# Side chains at a sheet edge: a minibinder for an ACT domain

An exposed β-strand offers hydrogen bonds to any backbone that lines up with it, while the hydrophobic surface beside it needs side chains of matching shape. A binder at such a site has to satisfy both at once. The target here was an ACT domain-containing protein from Paraburkholderia, and the starting design was an 88-residue minibinder. All structures and binding effects described were computed, and none was measured.

Target sequence: MAIHDHLTTTQIPVRFPDSRRELTVRAKIHGMRVAAVWQVLMSIAGDIENIRFATDQSQGYEEITISFAPTSFESLEAIVDRIKKIPWVADTVLC

Starting binder: SSISIKELLKELLEIESPDIIKFVIGALAAFIAKKPPGSTFTIEFRGPDGKEITLTFNPGDIDKEELKEMLKAVEEREEEEEEEEEED

Predicted complex (target, then binder):
């Protein structure tokens, strides 16, 4: 067993390299202000890999789902915080 | 695969708002500015009737000049609409 290179075992939070995450923004049908969502996302737009625009008539909402390449978790948290403050946003989920 | 952005955006303009088109254009521009050639970008639409459209691009599949032309056209269209609303 070759474990003695530096002899130090530290308690490090289990943190892997930045992972792919999805952000979902929901609004009532006809309530989605897409331009406002884009304005918030512009600063991190280079990390976007997928955008999904969907309408769920049976549940009465519209949603935008954005998938990100591995990127700063701090940046994503800031984005989520800004979106959650928008009055017409019904739900915001970061996975 | 090679898809004309102009033809794609024309189809989307018939069924989606100018703000969605501007979102798509902005995201595509950021993608080609930053991502290496092997990356992919995907756009999905699911309408109220449940119909889905999925589009996937590589950075080299996107014509920057077409993208700029489409953005200008959308912005000019919005400016015309703003002027009409201000005239009373």
């Amino acid at each position: 067993m070759a474990i003695h290179d530096h002899l130090t075992t530290t308690q490090i939070p289990v943190r892997f390299p930045d992972s792919r995450r999805e952000l979902t923004v929901r609004a009532k049908i006809h309530g989605m202000r897409v331009a406002a969502v884009w304005q918030v996302l512009m600063s991190i737009a280079g990390d976007i890999e997928n955008i999904r625009f969907a309408t769920d008539q049976s549940q009465g909402y519209e949603e935008i789902t954005i998938s990100f390449a591995p990127t700063s978790f701090e940046s994503l948290e800031a984005i989520v915080d800004r979106i959650k403050k928008i009055p017409w946003v019904a739900d915001t989920v970061l996975c | 695969s090679s898809i004309s952005i102009k033809e794609l955006l024309k189809e989307l303009l018939e069924i989606e708002s100018p703000d969605i088109i501007k979102f798509v254009i902005g995201a595509l521009a950021a993608f080609i500015a930053k991502k290496p050639p092997g990356s992919t970008f995907t756009i999905e639409f699911r309408g109220p009737d449940g119909k889905e459209i999925t589009l996937t691009f590589n950075p080299g599949d996107i014509d920057k000049e077409e993208l700029k032309e489409m953005l200008k056209a959308v912005e000019e269209r919005e400016e015309e609409e703003e002027e009409e609303e201000e005239e009373d």

The binder's first strand paired with target residues Glu49 to Thr55, and its second helix lay against target Val34, Val37, Trp38, Leu41, Ile51 and Phe53. Each mutant was made from the best design so far, the incumbent, and compared with it. All substitutions were in the binder.

## The contact helix and the paired strand

The first mutant was p.Ile20Leu + p.Glu44Asp. Helix residue Ile20 had touched target Val34 and Phe53, and strand residue Glu44 had formed a salt bridge with target Arg52. The model said the pair greatly weakened the interface. Leu20 kept its partners, but binder Phe23 lost target Phe53, and the shorter Asp44 traded the salt bridge for a hydrogen bond to target Asn50. Either substitution could have been responsible.

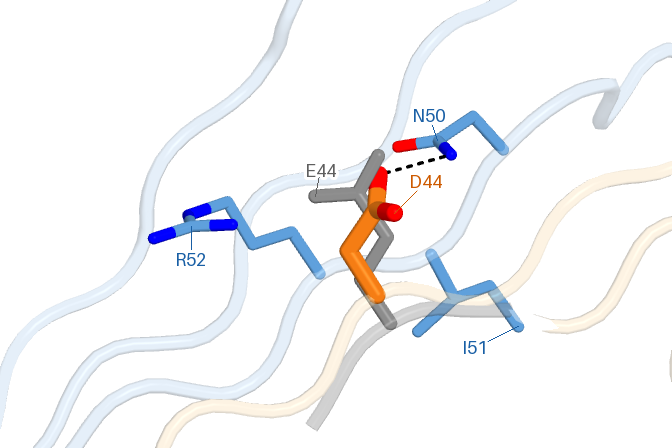
Binder p.Glu44Asp beside target Asn50, Ile51 and Arg52, with the old side chain gray, the new one orange and target residues blue. Throughout, dashed lines are the polar contacts of just the one model drawn; the discussion ignores those that don't recur across predictions.

In p.Phe23Ile + p.Val24Met, the original Phe23 had spanned target Val34, Val37, Trp38, Leu41, Ile51 and Phe53, with Val24 also on Phe53. This variant showed much lower predicted binding. Ile23 no longer reached target Val37, Leu41 or Ile51, and Met24 found no steady partner. A small branched side chain probably could not fill the ring's space.

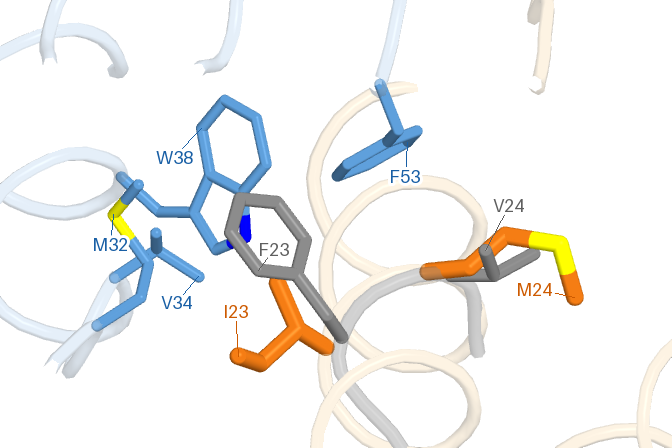
Binder p.Phe23Ile + p.Val24Met near target Val34, Trp38 and Phe53, with the old binder laid onto the new pose.

Next came p.Phe41Val + p.Glu44Phe, replacing a strand residue that rested on target Ile48, Glu49 and Ile51, along with the partner of target Arg52. Predicted affinity fell steeply. Val41 reached only target Ile48, and Phe44 kept the backbone pairing without the salt bridge. Binder Ile20 and Ala30 also lost contacts, suggesting that the helix had settled differently.

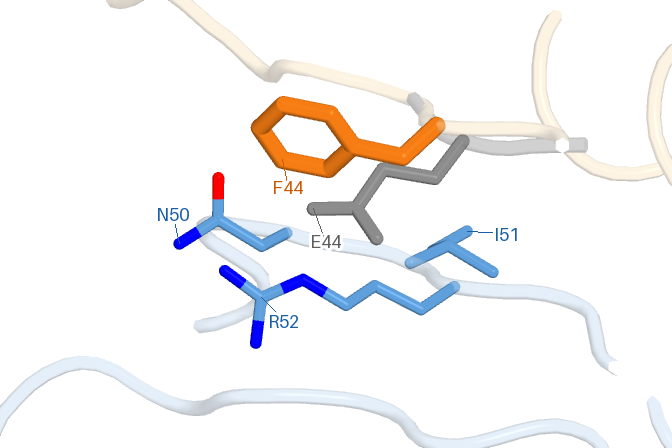
Binder p.Glu44Phe beside target Asn50, Ile51 and Arg52.

The p.Phe41Leu + p.Arg46Val mutant changed the same phenylalanine and an arginine that touched target Ala54 near the like-charged target Arg52. The model said this strengthened the interface, and it became the incumbent. Leu41 held target Ile48 and Glu49, Val46 kept the backbone bonds to target Phe53 and Thr55, and binder Ile43 gained contact with target Phe53. Relief of charge repulsion was a plausible reason, although the substitutions were not tested separately.

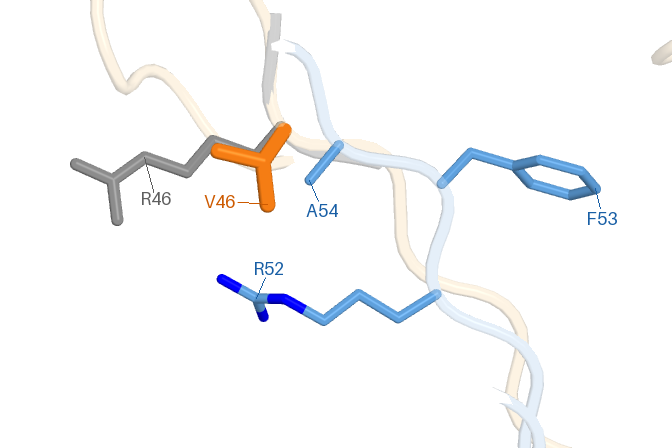
Binder p.Arg46Val beside target Arg52, Phe53 and Ala54.

## The hydrophobic face

The p.Val24Glu + p.Ala30Val mutant altered helix residues lying on target Phe53 and Ala45, respectively. It showed sharply reduced binding in the model. Glu24 put a charge against the target's aromatic ring, while Val30 added contact with target Trp38, and binder Ile20 lost target Val34. The cost of burying a carboxylate, or extra bulk under the helix, might explain the drop.

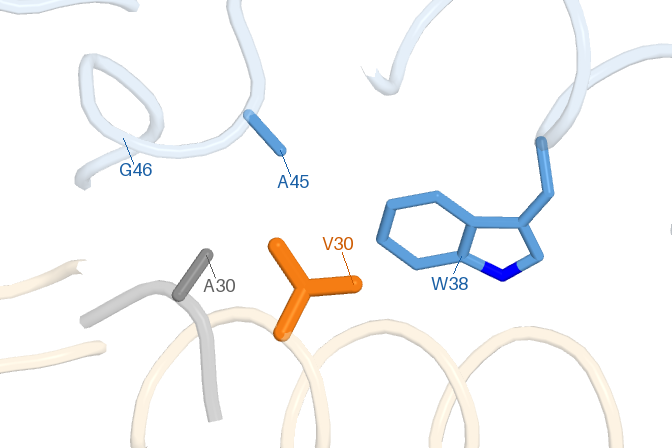
Binder p.Ala30Val near target Trp38, Ala45 and Gly46.

In p.Ile20Phe + p.Leu41Arg, the outgoing residues had touched target Val34 and Phe53, and target Ile48 and Glu49, respectively. Computed affinity dropped a long way, and the pose shifted. Phe20 kept only target Phe53, Arg41 hydrogen-bonded to the backbone of target Gly46 and Ile48, and binder Phe23 lost target Leu41 and Phe53. The new polar bonds apparently did not repay the disturbed packing.

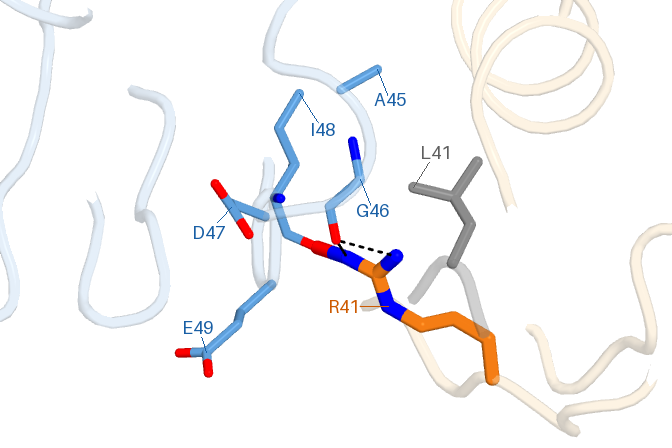
Binder p.Leu41Arg near target Gly46, Ile48 and Glu49, with the old binder laid onto the new pose.

The p.Gly26Lys + p.Ile43Tyr mutant enlarged a helix residue that grazed target Trp38 and a strand residue on target Phe53. The model said the interface was much weaker. Lys26 lay against target Trp38, Tyr43 contacted target Ile51 instead of Phe53, and binder Ile20 lost target Val34. The larger side chains may have crowded the helix out of position.

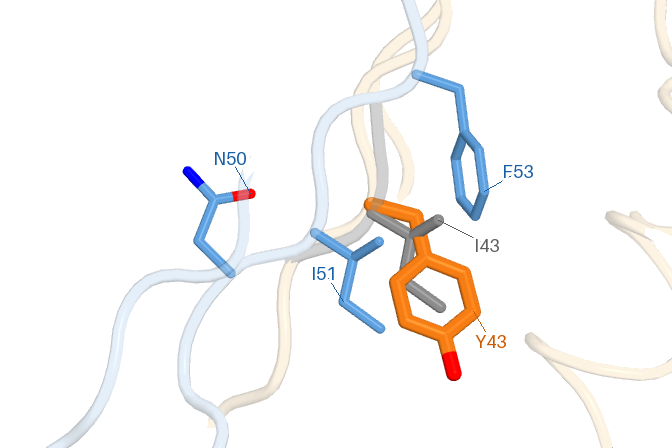
Binder p.Ile43Tyr near target Asn50, Ile51 and Phe53.

For p.Asp19Glu + p.Leu41Val, Asp19 had only brushed target Val34 and Ala35, whereas Leu41 had rested on target Ile48 and Glu49. The variant showed far poorer predicted binding. Glu19 stayed peripheral, Val41 hardly reached its neighbours, and several helix contacts disappeared, including binder Ile20 with target Val34. As in the earlier Val41 mutant, valine seemed too short here.

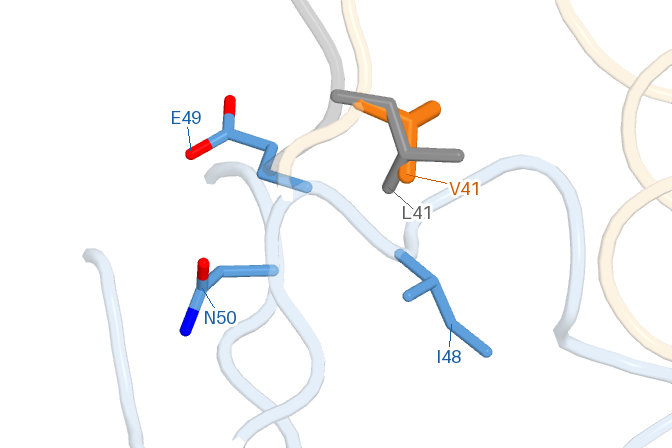
Binder p.Leu41Val near target Ile48, Glu49 and Asn50.

## The strand along target Arg52 and Phe53

The p.Phe45Val + p.Val46Ala mutant shortened residues lying on target Phe53 and Ala54, respectively. Predicted affinity went down, though less severely. Ala46 preserved its contacts, but Val45 scarcely reached target Phe53, and binder Ile43 switched from that ring to target Ile51. Thinner cover over the ring was the likely cost.

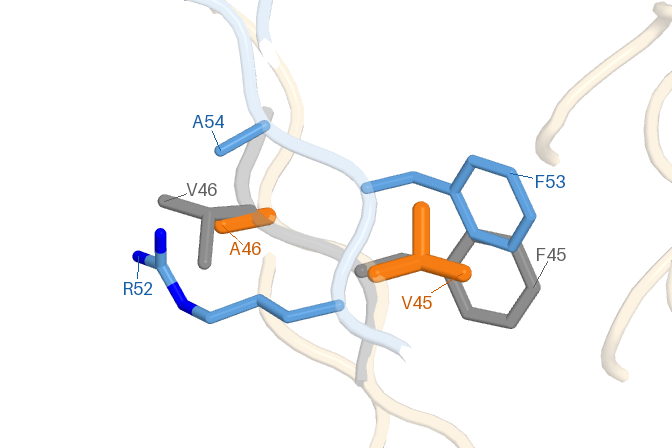
Binder p.Phe45Val + p.Val46Ala beside target Arg52, Phe53 and Ala54.

In p.Thr42Gln + p.Val46His, both positions had made backbone bonds to the target, with side chains on target Asn50 and Ala54. The model said the interface was about as strong, so the incumbent stayed. The backbone bonds persisted, His46 added contact with target Arg52, and binder Glu44 lost its salt bridge. Main-chain pairing plausibly mattered more than these side chains.

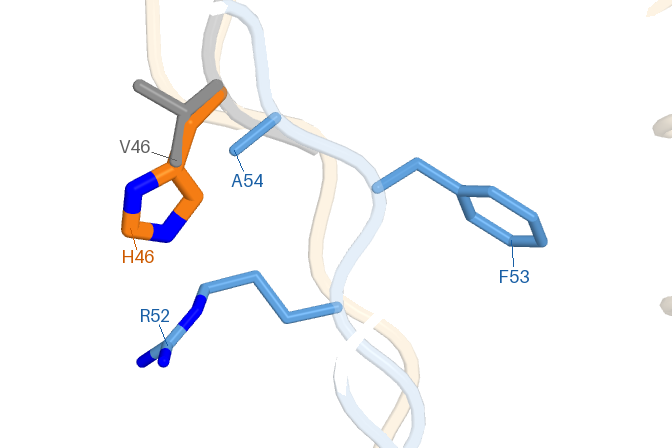
Binder p.Val46His beside target Arg52, Phe53 and Ala54.

The p.Glu44Met + p.Glu52Ile mutant removed the salt-bridging glutamate and a second-strand glutamate that by then only grazed target Arg52. It showed essentially unchanged predicted binding. Met44 kept the backbone bonds and lay along target Arg52, while Ile52 made no steady contact. The salt bridge appeared dispensable, perhaps because water competes well for exposed charges.

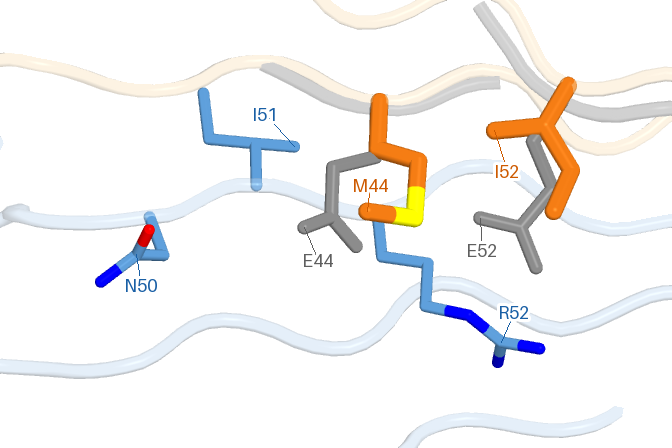
Binder p.Glu44Met + p.Glu52Ile near target Asn50, Ile51 and Arg52.

Then p.Asp19Val + p.Val46Tyr replaced the aspartate bordering target Val34 and Ala35 and the valine on target Ala54. Modelled affinity fell heavily. Tyr46 lay on target Arg52 but lost Ala54 and the backbone bond to target Thr55. Val19 remained marginal, and binder Ile20 lost target Val34. Since histidine had fitted, the larger tyrosine may have frayed the pairing, though Val19 could also have contributed.

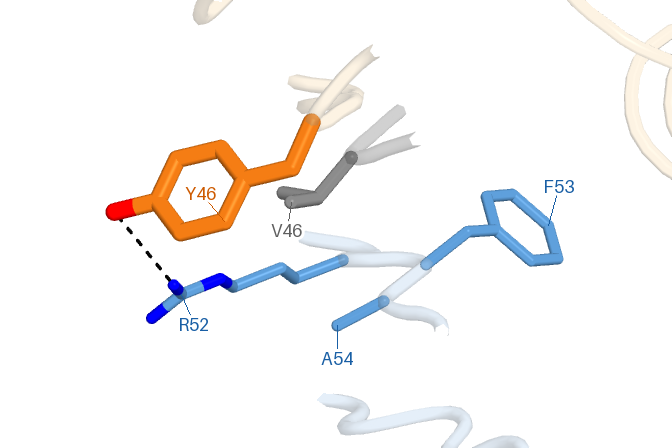
Binder p.Val46Tyr beside target Arg52, Phe53 and Ala54.

The p.Glu44Thr + p.Pro48Ala mutant changed the partner of target Arg52 and a loop proline touching target Thr55 and Gln57. The model said the interface held about level. Thr44, a residue well suited to strands, kept the pairing without the salt bridge, and Ala48 retained target Gln57.

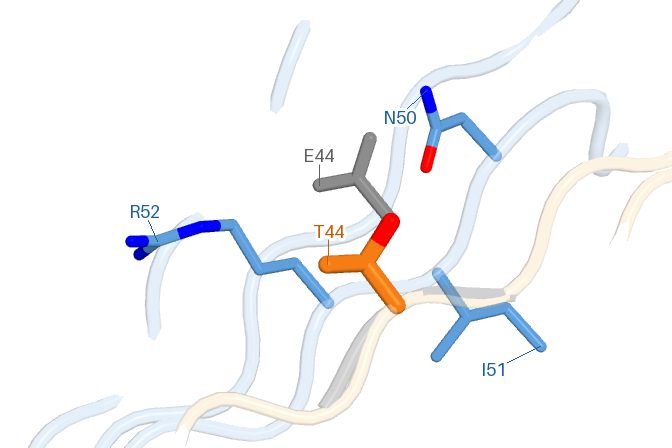
Binder p.Glu44Thr beside target Asn50, Ile51 and Arg52.

## The outer helices and the interface rim

The p.Lys68Asp + p.Met70Val mutant changed third-helix residues that had no steady target contact. It showed improved predicted binding and became the incumbent. Neither new residue engaged the target, so the contacts did not explain the gain.

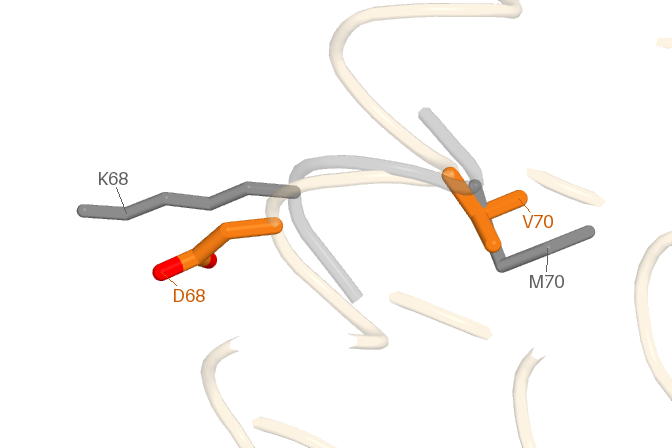
Binder p.Lys68Asp + p.Met70Val, with no target residue close enough to be drawn.

In p.Ile5Val + p.Glu44Thr, a first-helix residue with no steady target contact changed alongside the partner of target Arg52. Predicted affinity stayed about the same. Val5 made no steady contact either, and Thr44 again kept the backbone bonds.

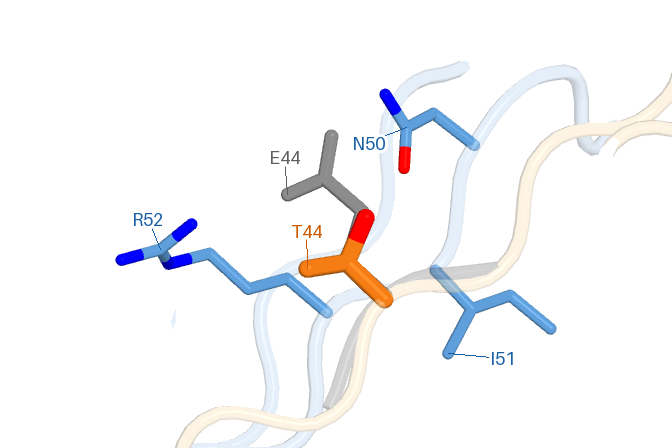
Binder p.Glu44Thr near target Asn50, Ile51 and Arg52 in the mutant carrying p.Ile5Val.

The p.Ala27Leu + p.Glu44Thr mutant combined that strand substitution with a change where the contact helix skimmed target Trp38 and Ile51. The model said interface strength barely moved. Leu27 reached target Trp38, Ile48 and Ile51, but binder Val24 lost target Phe53, so gain and loss may have cancelled.

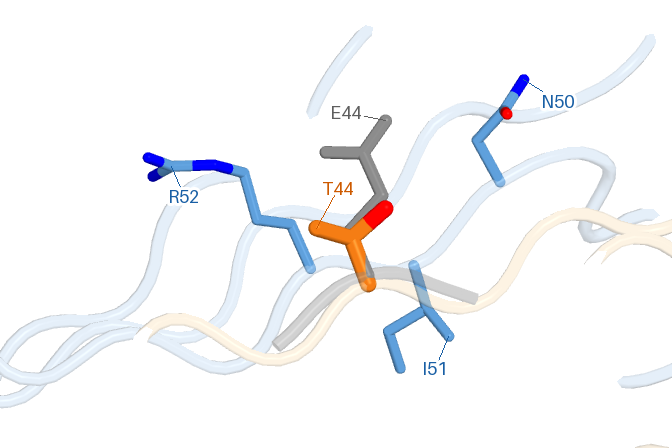
Binder p.Glu44Thr near target Asn50, Ile51 and Arg52 in the mutant carrying p.Ala27Leu.

The pair p.Glu44Thr + p.Pro48Ala was tried again on the new incumbent, at the contacts with target Arg52, Thr55 and Gln57. It showed much the same computed binding. This time Ala48 kept target Thr55 rather than Gln57, suggesting that neither loop contact was critical.

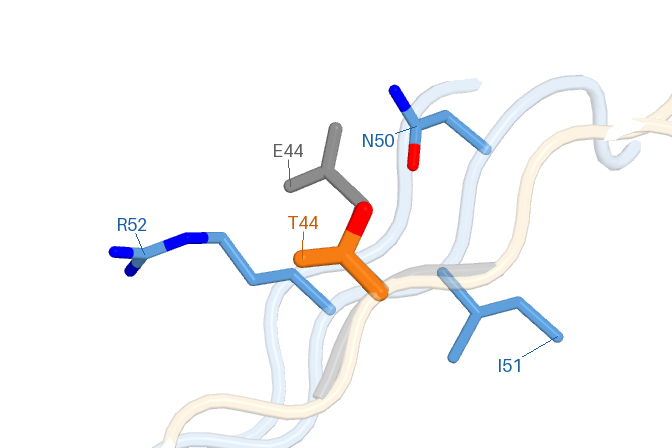
Binder p.Glu44Thr beside target Asn50, Ile51 and Arg52 in the mutant carrying p.Pro48Ala.

The p.Glu44Thr + p.Glu79Lys mutant changed the salt-bridging residue and reversed a third-helix charge with no steady target partner. Predicted affinity was little changed. Thr44 held the pairing, and Lys79 likewise found no partner, which probably limited its effect.

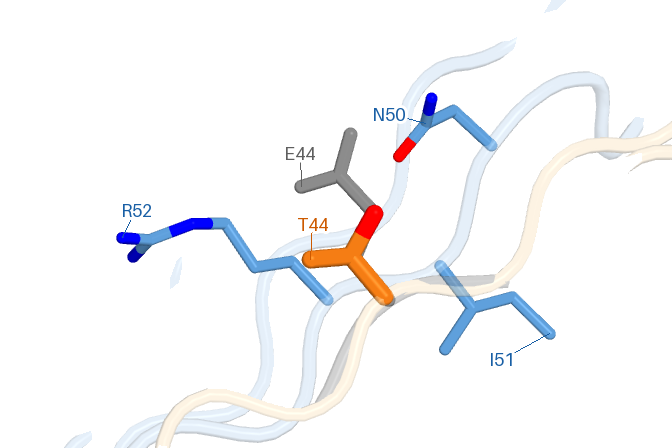
Binder p.Glu44Thr near target Asn50, Ile51 and Arg52 in the mutant carrying p.Glu79Lys.

In p.Phe45Leu + p.Pro48Ala, the phenylalanine had lain on target Phe53 and the proline on target Thr55 and Gln57. The model said the interface was comparable. Ala48 kept target Thr55, and Leu45 still reached target Phe53, although binder Ile43 moved to target Ile51. Because that move had also accompanied Val45, the reach of residue 45 seemed the more important difference.

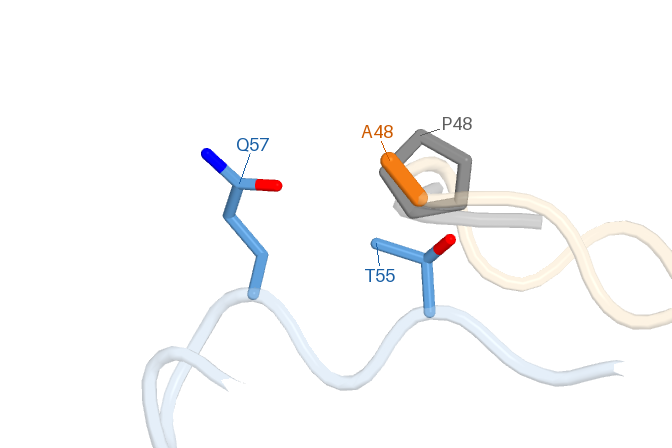
Binder p.Pro48Ala beside target Thr55 and Gln57.

## The whole interface

The best design carried p.Phe41Leu + p.Arg46Val + p.Lys68Asp + p.Met70Val. It was predicted to bind better than the start, with a confidently modelled interface.

Final binder: SSISIKELLKELLEIESPDIIKFVIGALAAFIAKKPPGSTLTIEFVGPDGKEITLTFNPGDIDKEELDEVLKAVEEREEEEEEEEEED

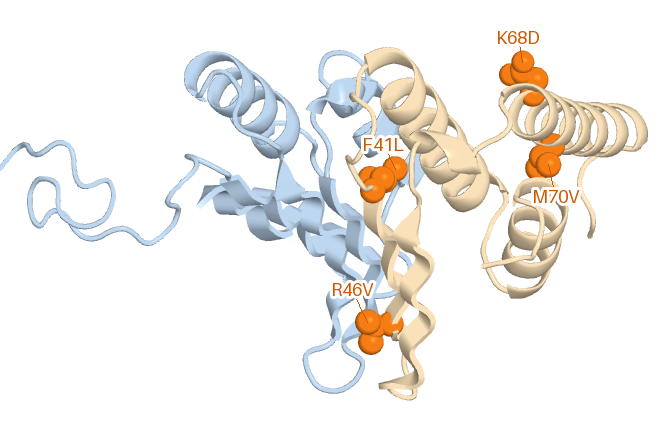
The final complex, with the target pale blue, the binder pale orange and side chains differing from the start as orange spheres.

Nearly every side-chain preference here was inferred from paired substitutions. The predictions favored a binder strand whose residues 42, 44 and 46 bonded to the backbone of target Glu49, Ile51, Phe53 and Thr55. They tolerated glutamine at 42 and methionine or threonine at 44, with no need for the salt bridge to target Arg52. At 46 they favored an uncharged residue of moderate size, valine or histidine, over arginine or tyrosine. Hydrophobic strand positions needed enough reach: leucine at 41 for target Ile48, and isoleucine at 43 and phenylalanine or leucine at 45 for target Phe53.

On the binder's helix, the predictions favored Phe23 across the hydrophobic patch, flanked by Ile20 and Val24, with small residues at 26 and 30. Contact between binder residue 20 and target Val34 vanished in all but one of the large predicted losses. The changes to avoid, by these predictions, were valine at 41 or 45, charge at 24 or 41, tyrosine at 43, and any substitution that gained a local contact while unseating the helix.